# Side-chain substitutions in a minibinder for a DUF7793 protein

The target is a DUF7793 domain-containing protein from Flavobacteriaceae.

Target sequence: MCRYFENDYSSYRLEGGILHVTYHNRIYIDLDAAIRIVDDRIALHEGRALPVLCDVRSVAGINKPARHYLAIEGSTLIRAVAFLVEPAVSEAMSQFYIRTSYPPIPTRSFKKKEEALKFLRPFVEGKDGLK

Starting binder sequence: NSEEDKEMFEFLKESANKLNEEQAKFFIKFLIDSVEDPSDLDFVPILAGLLGYAKGKGILSEESTEELQKMLLAKYKKIQ

Predicted structure:
Amino acid sequence: MCRYFENDYSSYRLEGGILHVTYHNRIYIDLDAAIRIVDDRIALHEGRALPVLCDVRSVAGINKPARHYLAIEGSTLIRAVAFLVEPAVSEAMSQFYIRTSYPPIPTRSFKKKEEALKFLRPFVEGKDGLK
Amino acid sequence: NSEEDKEMFEFLKESANKLNEEQAKFFIKFLIDSVEDPSDLDFVPILAGLLGYAKGKGILSEESTEELQKMLLAKYKKIQ
Repeated sequence: MCRYFENDYSSYRLEGGILHVTYHNRIYIDLDAAIRIVDDRIALHEGRALPVLCDVRSVAGINKPARHYLAIEGSTLIRAVAFLVEPAVSEAMSQFYIRTSYPPIPTRSFKKKEEALKFLRPFVEGKDGLK
Repeated sequence: NSEEDKEMFEFLKESANKLNEEQAKFFIKFLIDSVEDPSDLDFVPILAGLLGYAKGKGILSEESTEELQKMLLAKYKKIQ
């Protein structure tokens, strides 16, 4: 069964043990947005740690308080995160995020969804991943 | 420290070289928005250098460079 949820900032789809998060087009992420994004994601976990695919290609921007919140509190119940990025600007922003916010979980960015899914597959519960 | 600043500056230059003007304006505005408190003051000279680099390479027009320089100065004054 596929679970789906959407708020003002993002949509969420749980498929095959991977939680897909897609940010809405041209959304700007401040602290209030980050809190809502994380709270709504956590509800979908139903207490289980999951690998997460974050499609950030449409994000217009994100401020420092939001980046800090996403890196620390936003890592709750995440086994690993893969960012799906555009070849240039989203990649630059994601790498800047990784370099400056030090997320405590395995975090990588990918231009192609298939490679992102390959990275996340070991983290699916009941698989040969981090336990 | 100055070694970490050099590494950051090289990363930012490499990133900007991959961008057209619209993308570079967006990216640099995102970076300037990261200057929010006194602990970020060390990033200001790095961003000033990046703006000069991007202008010199033709990545940014003079108009875009001046707009972003004004934004950076405003951030700097706000957190002094």

Every structure and outcome described here comes from prediction, not from measurement.

## Step 1: F11Y and F30K

Together, the binder substitutions F11Y and F30K are predicted to weaken binding. In the starting design, F11 on helix 1 lies against target Q95, F96 and R99, while F30 on helix 2 meets the hydrophobic target residues I62, M93 and F96. The variant cannot be placed reliably, so its contacts are unknown. A lysine charge among nonpolar groups is a plausible cost, but the added tyrosine hydroxyl may also contribute. The starting design remains the parent, the design on which the next step builds.

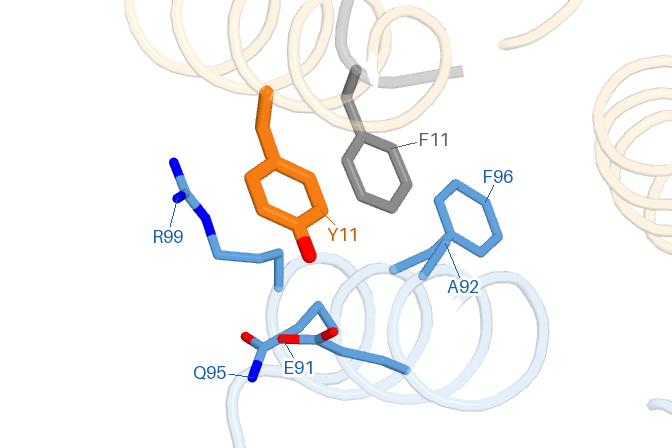
Binder substitution F11Y, with the old side chain in gray, the new one in orange, and target E91, A92, Q95, F96 and R99 in blue. These views use one predicted model apiece and draw its polar contacts as dashes; the discussion ignores those that don't recur across predictions.

## Step 2: L31Y

Computed binding goes down with L31Y. The parent's leucine, on helix 2, rests against target F96, and the tyrosine variant has no dependable bound arrangement. An aromatic neighbor does not guarantee room for another ring, and tyrosine may be too bulky or too polar for this space. Leucine stays.

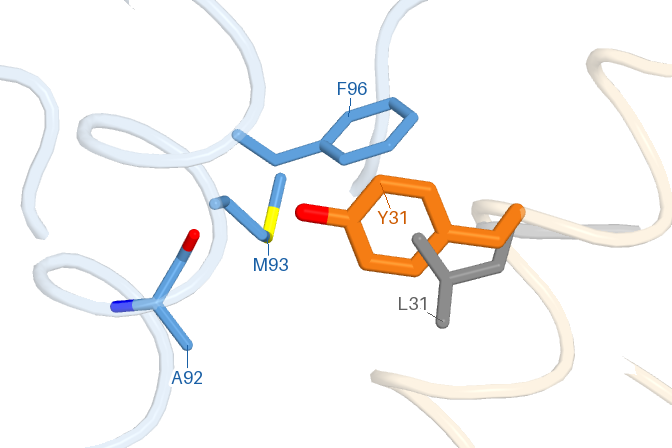
Binder L31Y near target A92, M93 and F96, with the variant superimposed on the parent's pose.

## Step 3: F11Q and L31F

The pair F11Q and L31F is disfavored by the calculation. Both original side chains touch target F96, and F11 also covers target Q95 and R99. The variant's placement is too uncertain to show what replaces these contacts. Phenylalanine at 31 has tyrosine's ring without its hydroxyl, so crowding could explain both this step and the previous one, although losing the ring at 11 could be enough by itself. Neither substitution is kept.

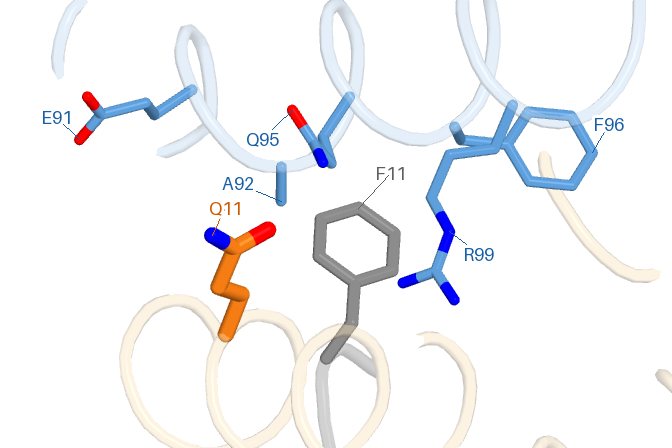
Binder F11Q beside target E91, A92, Q95, F96 and R99.

## Step 4: D37G and D40N

Making D37G and D40N leaves computed binding about where it was. Binder D37, in a loop, and D40, on helix 3, each form a salt bridge with target K64, whereas neither replacement keeps a lasting hold on the target. These ion pairs seem to bring little net benefit in this parent, perhaps because water solvates the separated charges nearly as well. The parent keeps both aspartates.

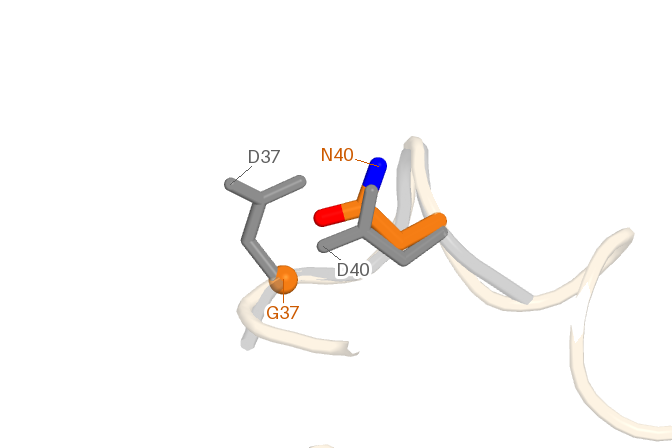
Binder D40N and D37G, with the parent overlaid on the new pose and no target residue near enough to draw.

## Step 5: F30N

On its own, F30N is predicted to weaken binding. It removes the ring that spans target I62, M93 and F96, and the resulting complex cannot be modelled with confidence. A short, polar amide is presumably a poor cover for this hydrophobic patch. Unlike step 1, this result isolates position 30, and the phenylalanine is retained.

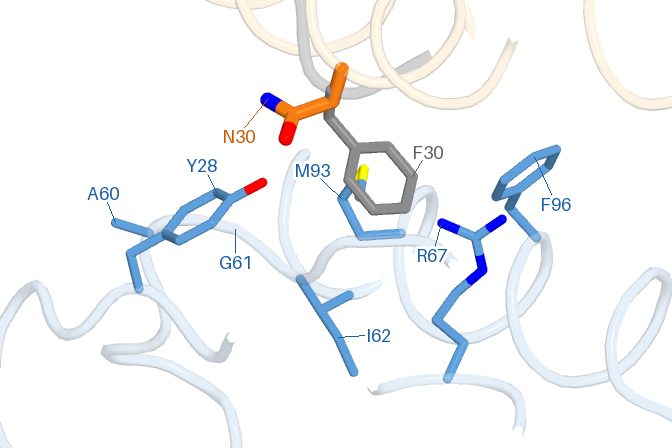
Binder F30N amid target residues including I62, R67, M93 and F96.

## Step 6: F26Q and I32L

With F26Q and I32L, both on helix 2, computed binding goes up sharply. Binder F26 lies against target A60, V89 and M93. Glutamine keeps the contact with V89 and forms a hydrogen bond to the backbone of A60. Farther along the helix, binder D33 gains a hydrogen bond to target Y28 and a contact with target N63. Position 32 has no persistent target partner before or after.

A reasonable reading is that the amide satisfies a backbone group in the target loop, which a phenyl ring can only cover. An indirect contribution from I32L cannot be excluded. Both substitutions pass into the new parent.

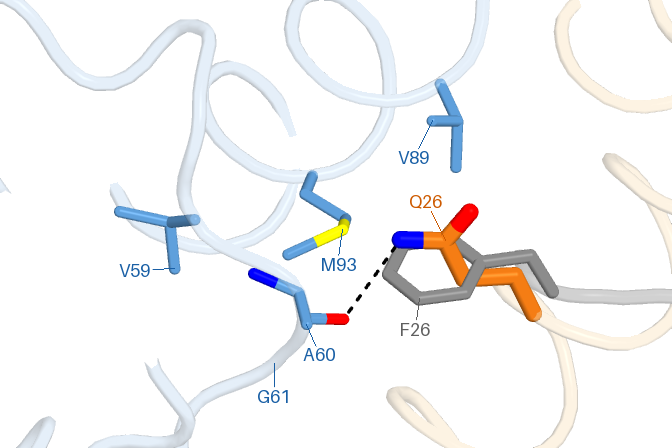
Binder F26Q with target V59, A60, G61, V89 and M93.

## Step 7: S39D

The calculation is essentially indifferent to S39D. The serine, on helix 3, only grazes target K64, and the aspartate makes no sustained contact. Placing a negative charge near a lysine does not by itself create a salt bridge. The parent is unchanged.

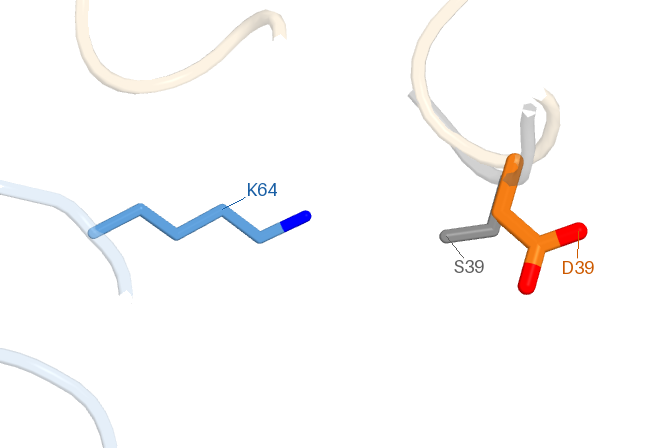
Binder S39D and target K64.

## Step 8: D37E

Lengthening the loop residue through D37E is predicted to strengthen binding. In this parent, D37 has only a marginal contact with target K64, and the same is true of glutamate. The differences appear at binder F30, whose backbone gains a hydrogen bond to target R67 while its contact with target I62 is lost. The extra methylene may let the loop and adjoining helix settle differently, but the contacts at 37 do not themselves explain the gain. E37 is carried forward.

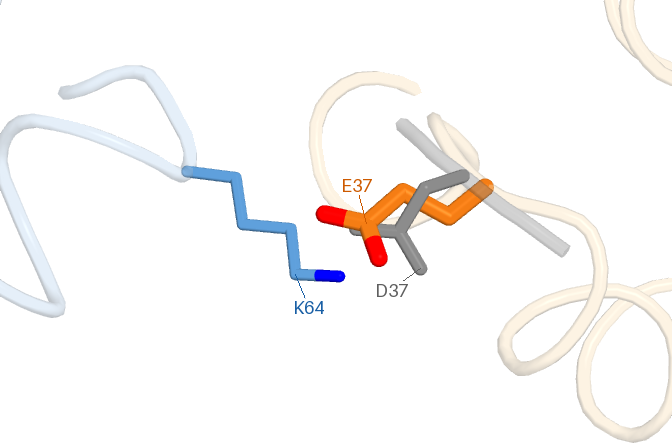
Binder D37E shown with target K64.

## Step 9: L12F and F30K

Combining L12F with F30K is strongly disfavored by the calculation. In the parent, L12 on helix 1 touches target F96, and F30 lies against target R67, M93 and F96 while its backbone bonds to R67. No trustworthy arrangement emerges for the variant. Lysine would bring a positive charge close to both an arginine and a nonpolar surface, a likely penalty consistent with steps 1 and 5. The share due to L12F is unknown, and both are discarded.

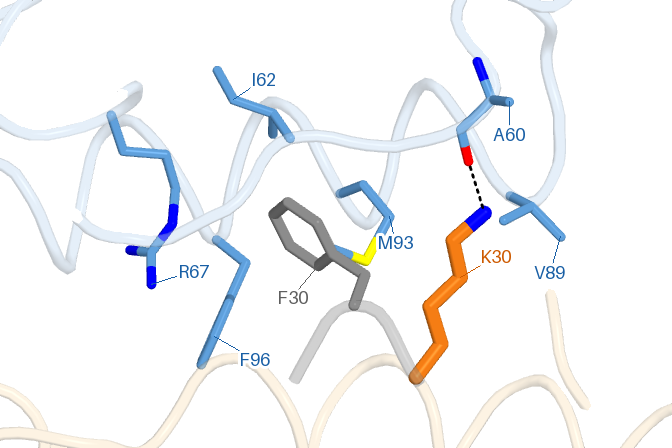
Binder F30K among target A60, I62, R67, V89, M93 and F96.

## Step 10: D40E

Computed binding goes down when D40E is introduced on helix 3. Glutamate preserves the salt bridge to target K64 and also lies against that lysine. Meanwhile, binder E36 loses its contact with K64, and binder F30 regains target I62. The longer side chain may disturb the arrangement around the lysine, so the same extension that helps at 37 is a liability here. D40 stays.

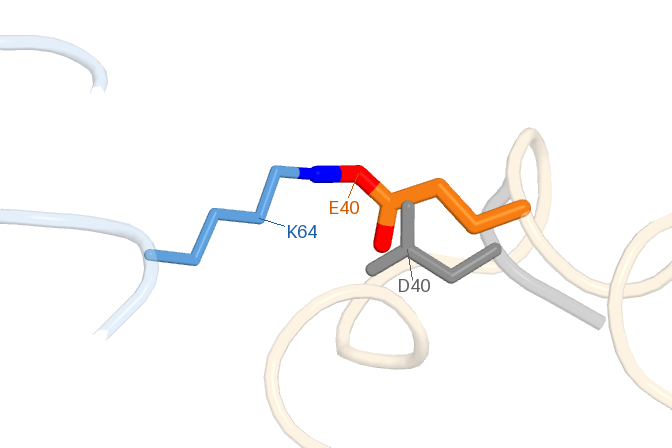
Binder D40E next to target K64.

## Step 11: L19M and L68F

The calculation favors L19M together with L68F. At loop position 19, methionine touches target A88 and V89, just as leucine does. Binder F11 extends its contacts to target A92, while binder L12 loses its close fit with target F96. Position 68, on helix 4, engages the target in neither form.

The flexible, unbranched methionine may fit the target helix more comfortably, or F68 may alter the binder's internal packing. This step cannot separate the two, and both join the parent.

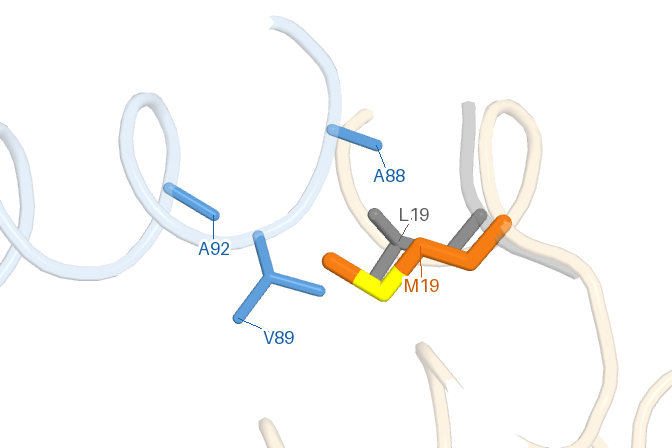
Binder L19M alongside target A88, V89 and A92.

## Step 12: E10Q

E10Q has no appreciable effect on predicted binding. Neither the acid nor the amide at this helix 1 position holds a contact with the target, which probably explains why the charge is dispensable. The substitution is not adopted.

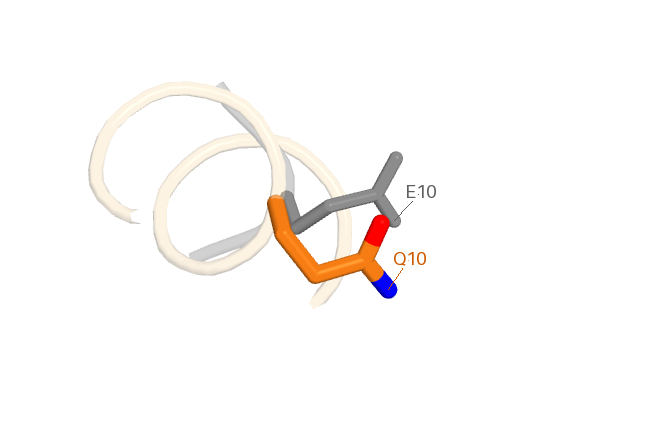
Binder E10Q, with no target residue within drawing range.

## Step 13: F9L

Computed binding holds level with F9L. This helix 1 residue has no regular partner on the target, before or after. Although close in sequence to binder F11, its ring appears to play little part in recognition. The parent keeps F9.

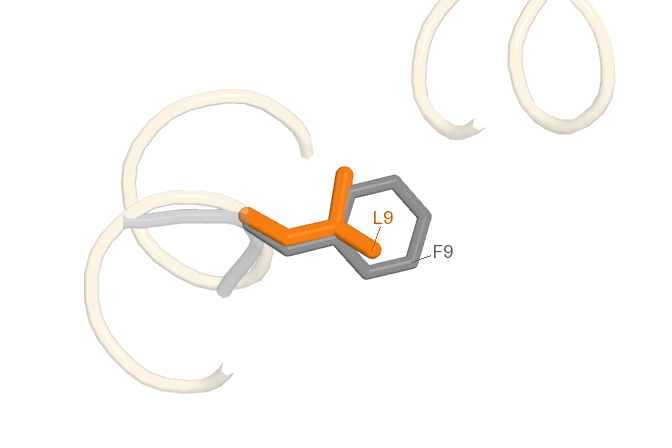
Binder F9L, with no target residue close enough to appear.

## Step 14: F11M and F30L

F11M and F30L together are predicted to weaken binding greatly. M11 still reaches target Q95, F96 and R99 but misses A92. L30 retains target M93 and F96 but loses both the packing and the backbone hydrogen bond with R67.

The losses spread: binder M19 parts from target V89, binder D33 from target N63, and binder E36 from target K64. A new salt bridge from binder K18 to target E91 does not compensate. Since both replacements are hydrophobic, ring size and shape probably matter at one or both positions. The phenylalanines remain.

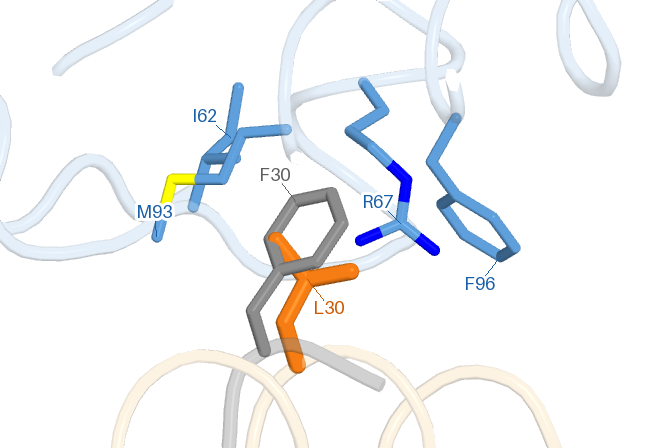
Binder F30L with target I62, R67, M93 and F96.

## Step 15: D33E

D33E is neither favored nor disfavored by the calculation. Glutamate at this helix 2 position preserves the hydrogen bond to target Y28 and the contact with target N63, and it also leans against Y28. The site seems to accept either length of acid, with no evident reward for the added contact. The parent retains D33.

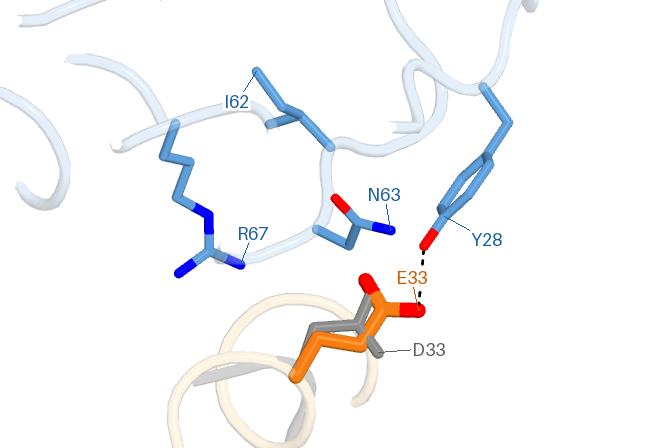
Binder D33E near target Y28, I62, N63 and R67.

## Step 16: L12F and E37D

Pairing L12F with the reversal E37D sends computed binding down. Locally, both look attractive: F12 settles against target F96, which leucine only brushes, and D37 makes a salt bridge to target K64 in place of glutamate's glancing contact. However, binder F27 loses target M93, and the backbone of binder F30 loses its hydrogen bond to target R67.

That bond appeared with E37 in step 8, so the reversal is a plausible cause, though the bulkier F12 may also shift the fit. Neither substitution is carried forward.

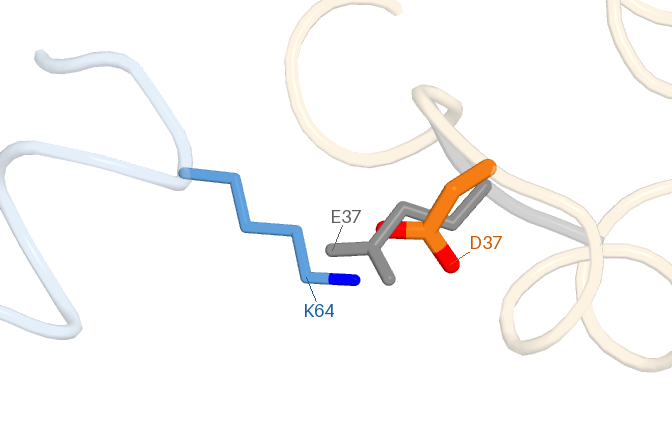
Binder E37D beside target K64.

## Step 17: Q26I and F27M

A large drop in computed binding follows Q26I and F27M on helix 2. The parent's Q26 forms hydrogen bonds to the backbone of target V59 and A60. Isoleucine has no polar side-chain group and keeps only the contact with target V89. Binder F27 covers target A92 and M93, whereas methionine scarcely reaches A92. The bond between binder F30 and target R67 also disappears. Lost polar pairing and poorer packing could both contribute, and the parent stands.

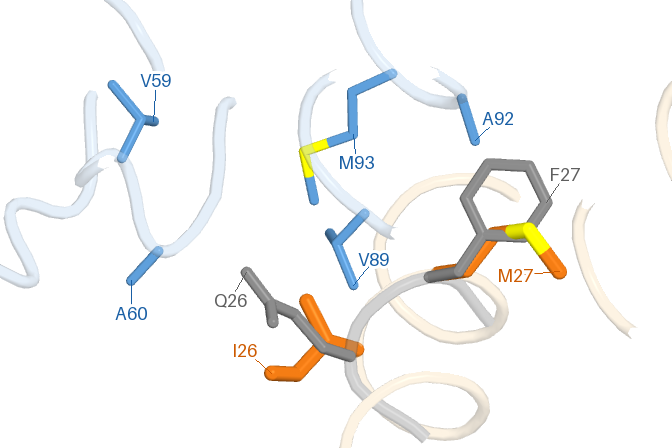
Binder Q26I and F27M with target V59, A60, V89, A92 and M93.

## Step 18: K18R

Predicted binding is much the same after K18R. Both side chains, projecting from helix 1, merely skim target A88 and E91. Arginine preserves the positive charge and appears to find no additional use for its guanidinium group. K18 stays.

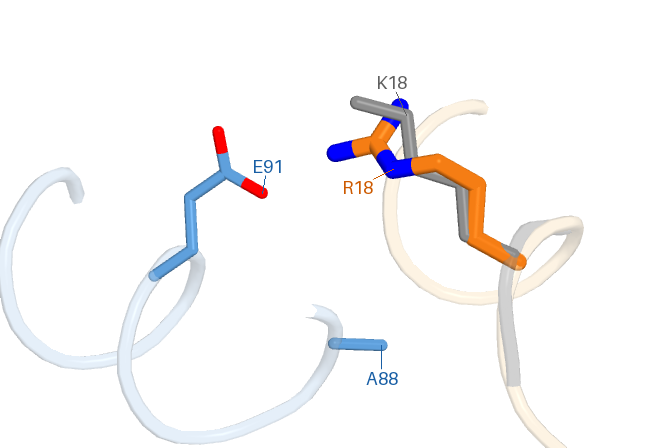
Binder K18R near target A88 and E91.

## Step 19: M19V and F27Y

The calculation heavily disfavors M19V with F27Y. The shorter valine keeps target A88 but no longer reaches V89, while tyrosine maintains the contacts with target A92 and M93. Elsewhere, binder L12 regains target F96, but binder F11 loses target A92, binder E36 loses target K64, and binder F30 no longer hydrogen-bonds to target R67. Insufficient reach at 19, an awkward hydroxyl at 27, or both may displace the binder. Neither substitution is kept.

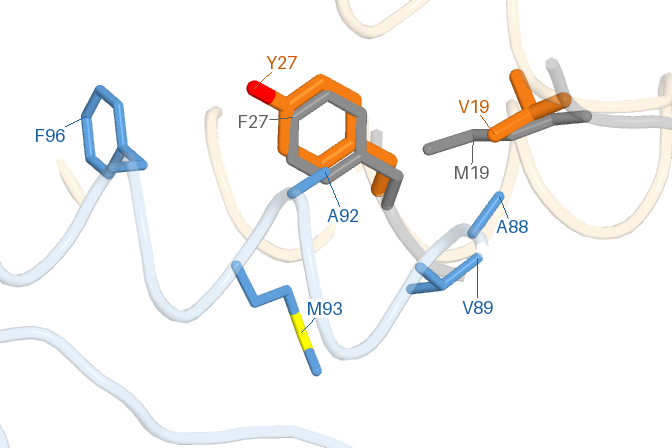
Binder F27Y and M19V with target A88, V89, A92, M93 and F96.

## The resulting design

The best design overall is the parent established in step 11. It carries L19M, F26Q, I32L, D37E and L68F, has a confidently modelled interface, and is predicted to bind far more strongly than the starting design.

Final binder sequence: NSEEDKEMFEFLKESANKMNEEQAKQFIKFLLDSVEEPSDLDFVPILAGLLGYAKGKGILSEESTEEFQKMLLAKYKKIQ

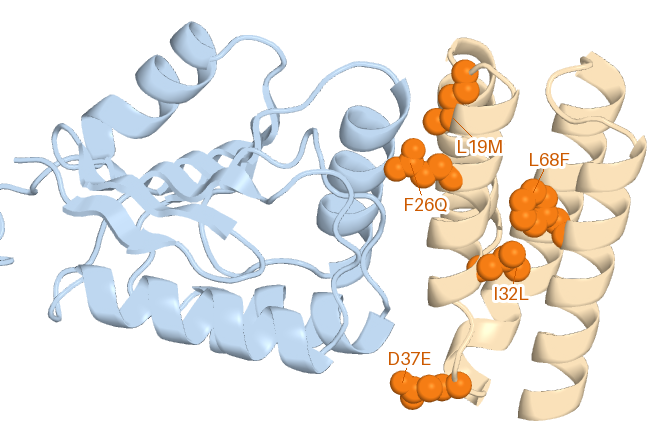
The whole final complex, with the target in pale blue, the binder in pale orange, and side chains that differ from the start as orange spheres.

## What this target wants from a binder

The predictions favor a closely fitted nonpolar surface over target A88, V89, A92, M93 and F96. Phenylalanines at binder positions 11, 27 and 30 supply much of it, with binder M8, L31 and F43 also gathered around target F96, and binder M19 and Q23 meeting target V89. Single substitutions support phenylalanine over asparagine at 30 and leucine over tyrosine at 31. The preferences for F11, M19 and F27 rest on paired changes and are less certain.

Beside this patch, the favored designs place polar groups precisely. Binder Q26 bonds to the backbone of target V59 and A60, and it arrived, together with L32, in the largest predicted gain. Either acid at binder position 33 can pair with target Y28. Binder S34 and the backbone of F30 bond to target R67, and the F30 bond is missing from several disfavored variants. Near target K64, which binder E36 also touches, the calculation prefers glutamate at 37 and the shorter aspartate at 40, although salt bridges alone are a poor guide to the outcome.

The predictions argue against polar or charged side chains at binder position 30, aromatic rings at 31 and a longer acid at 40. With less certainty about the individual causes, they also discourage replacing the phenylalanines at 11 and 27, enlarging 12, shortening 19 or removing the amide at 26. The substitutions tried at peripheral positions 9, 10, 18 and 39 make little difference to computed binding.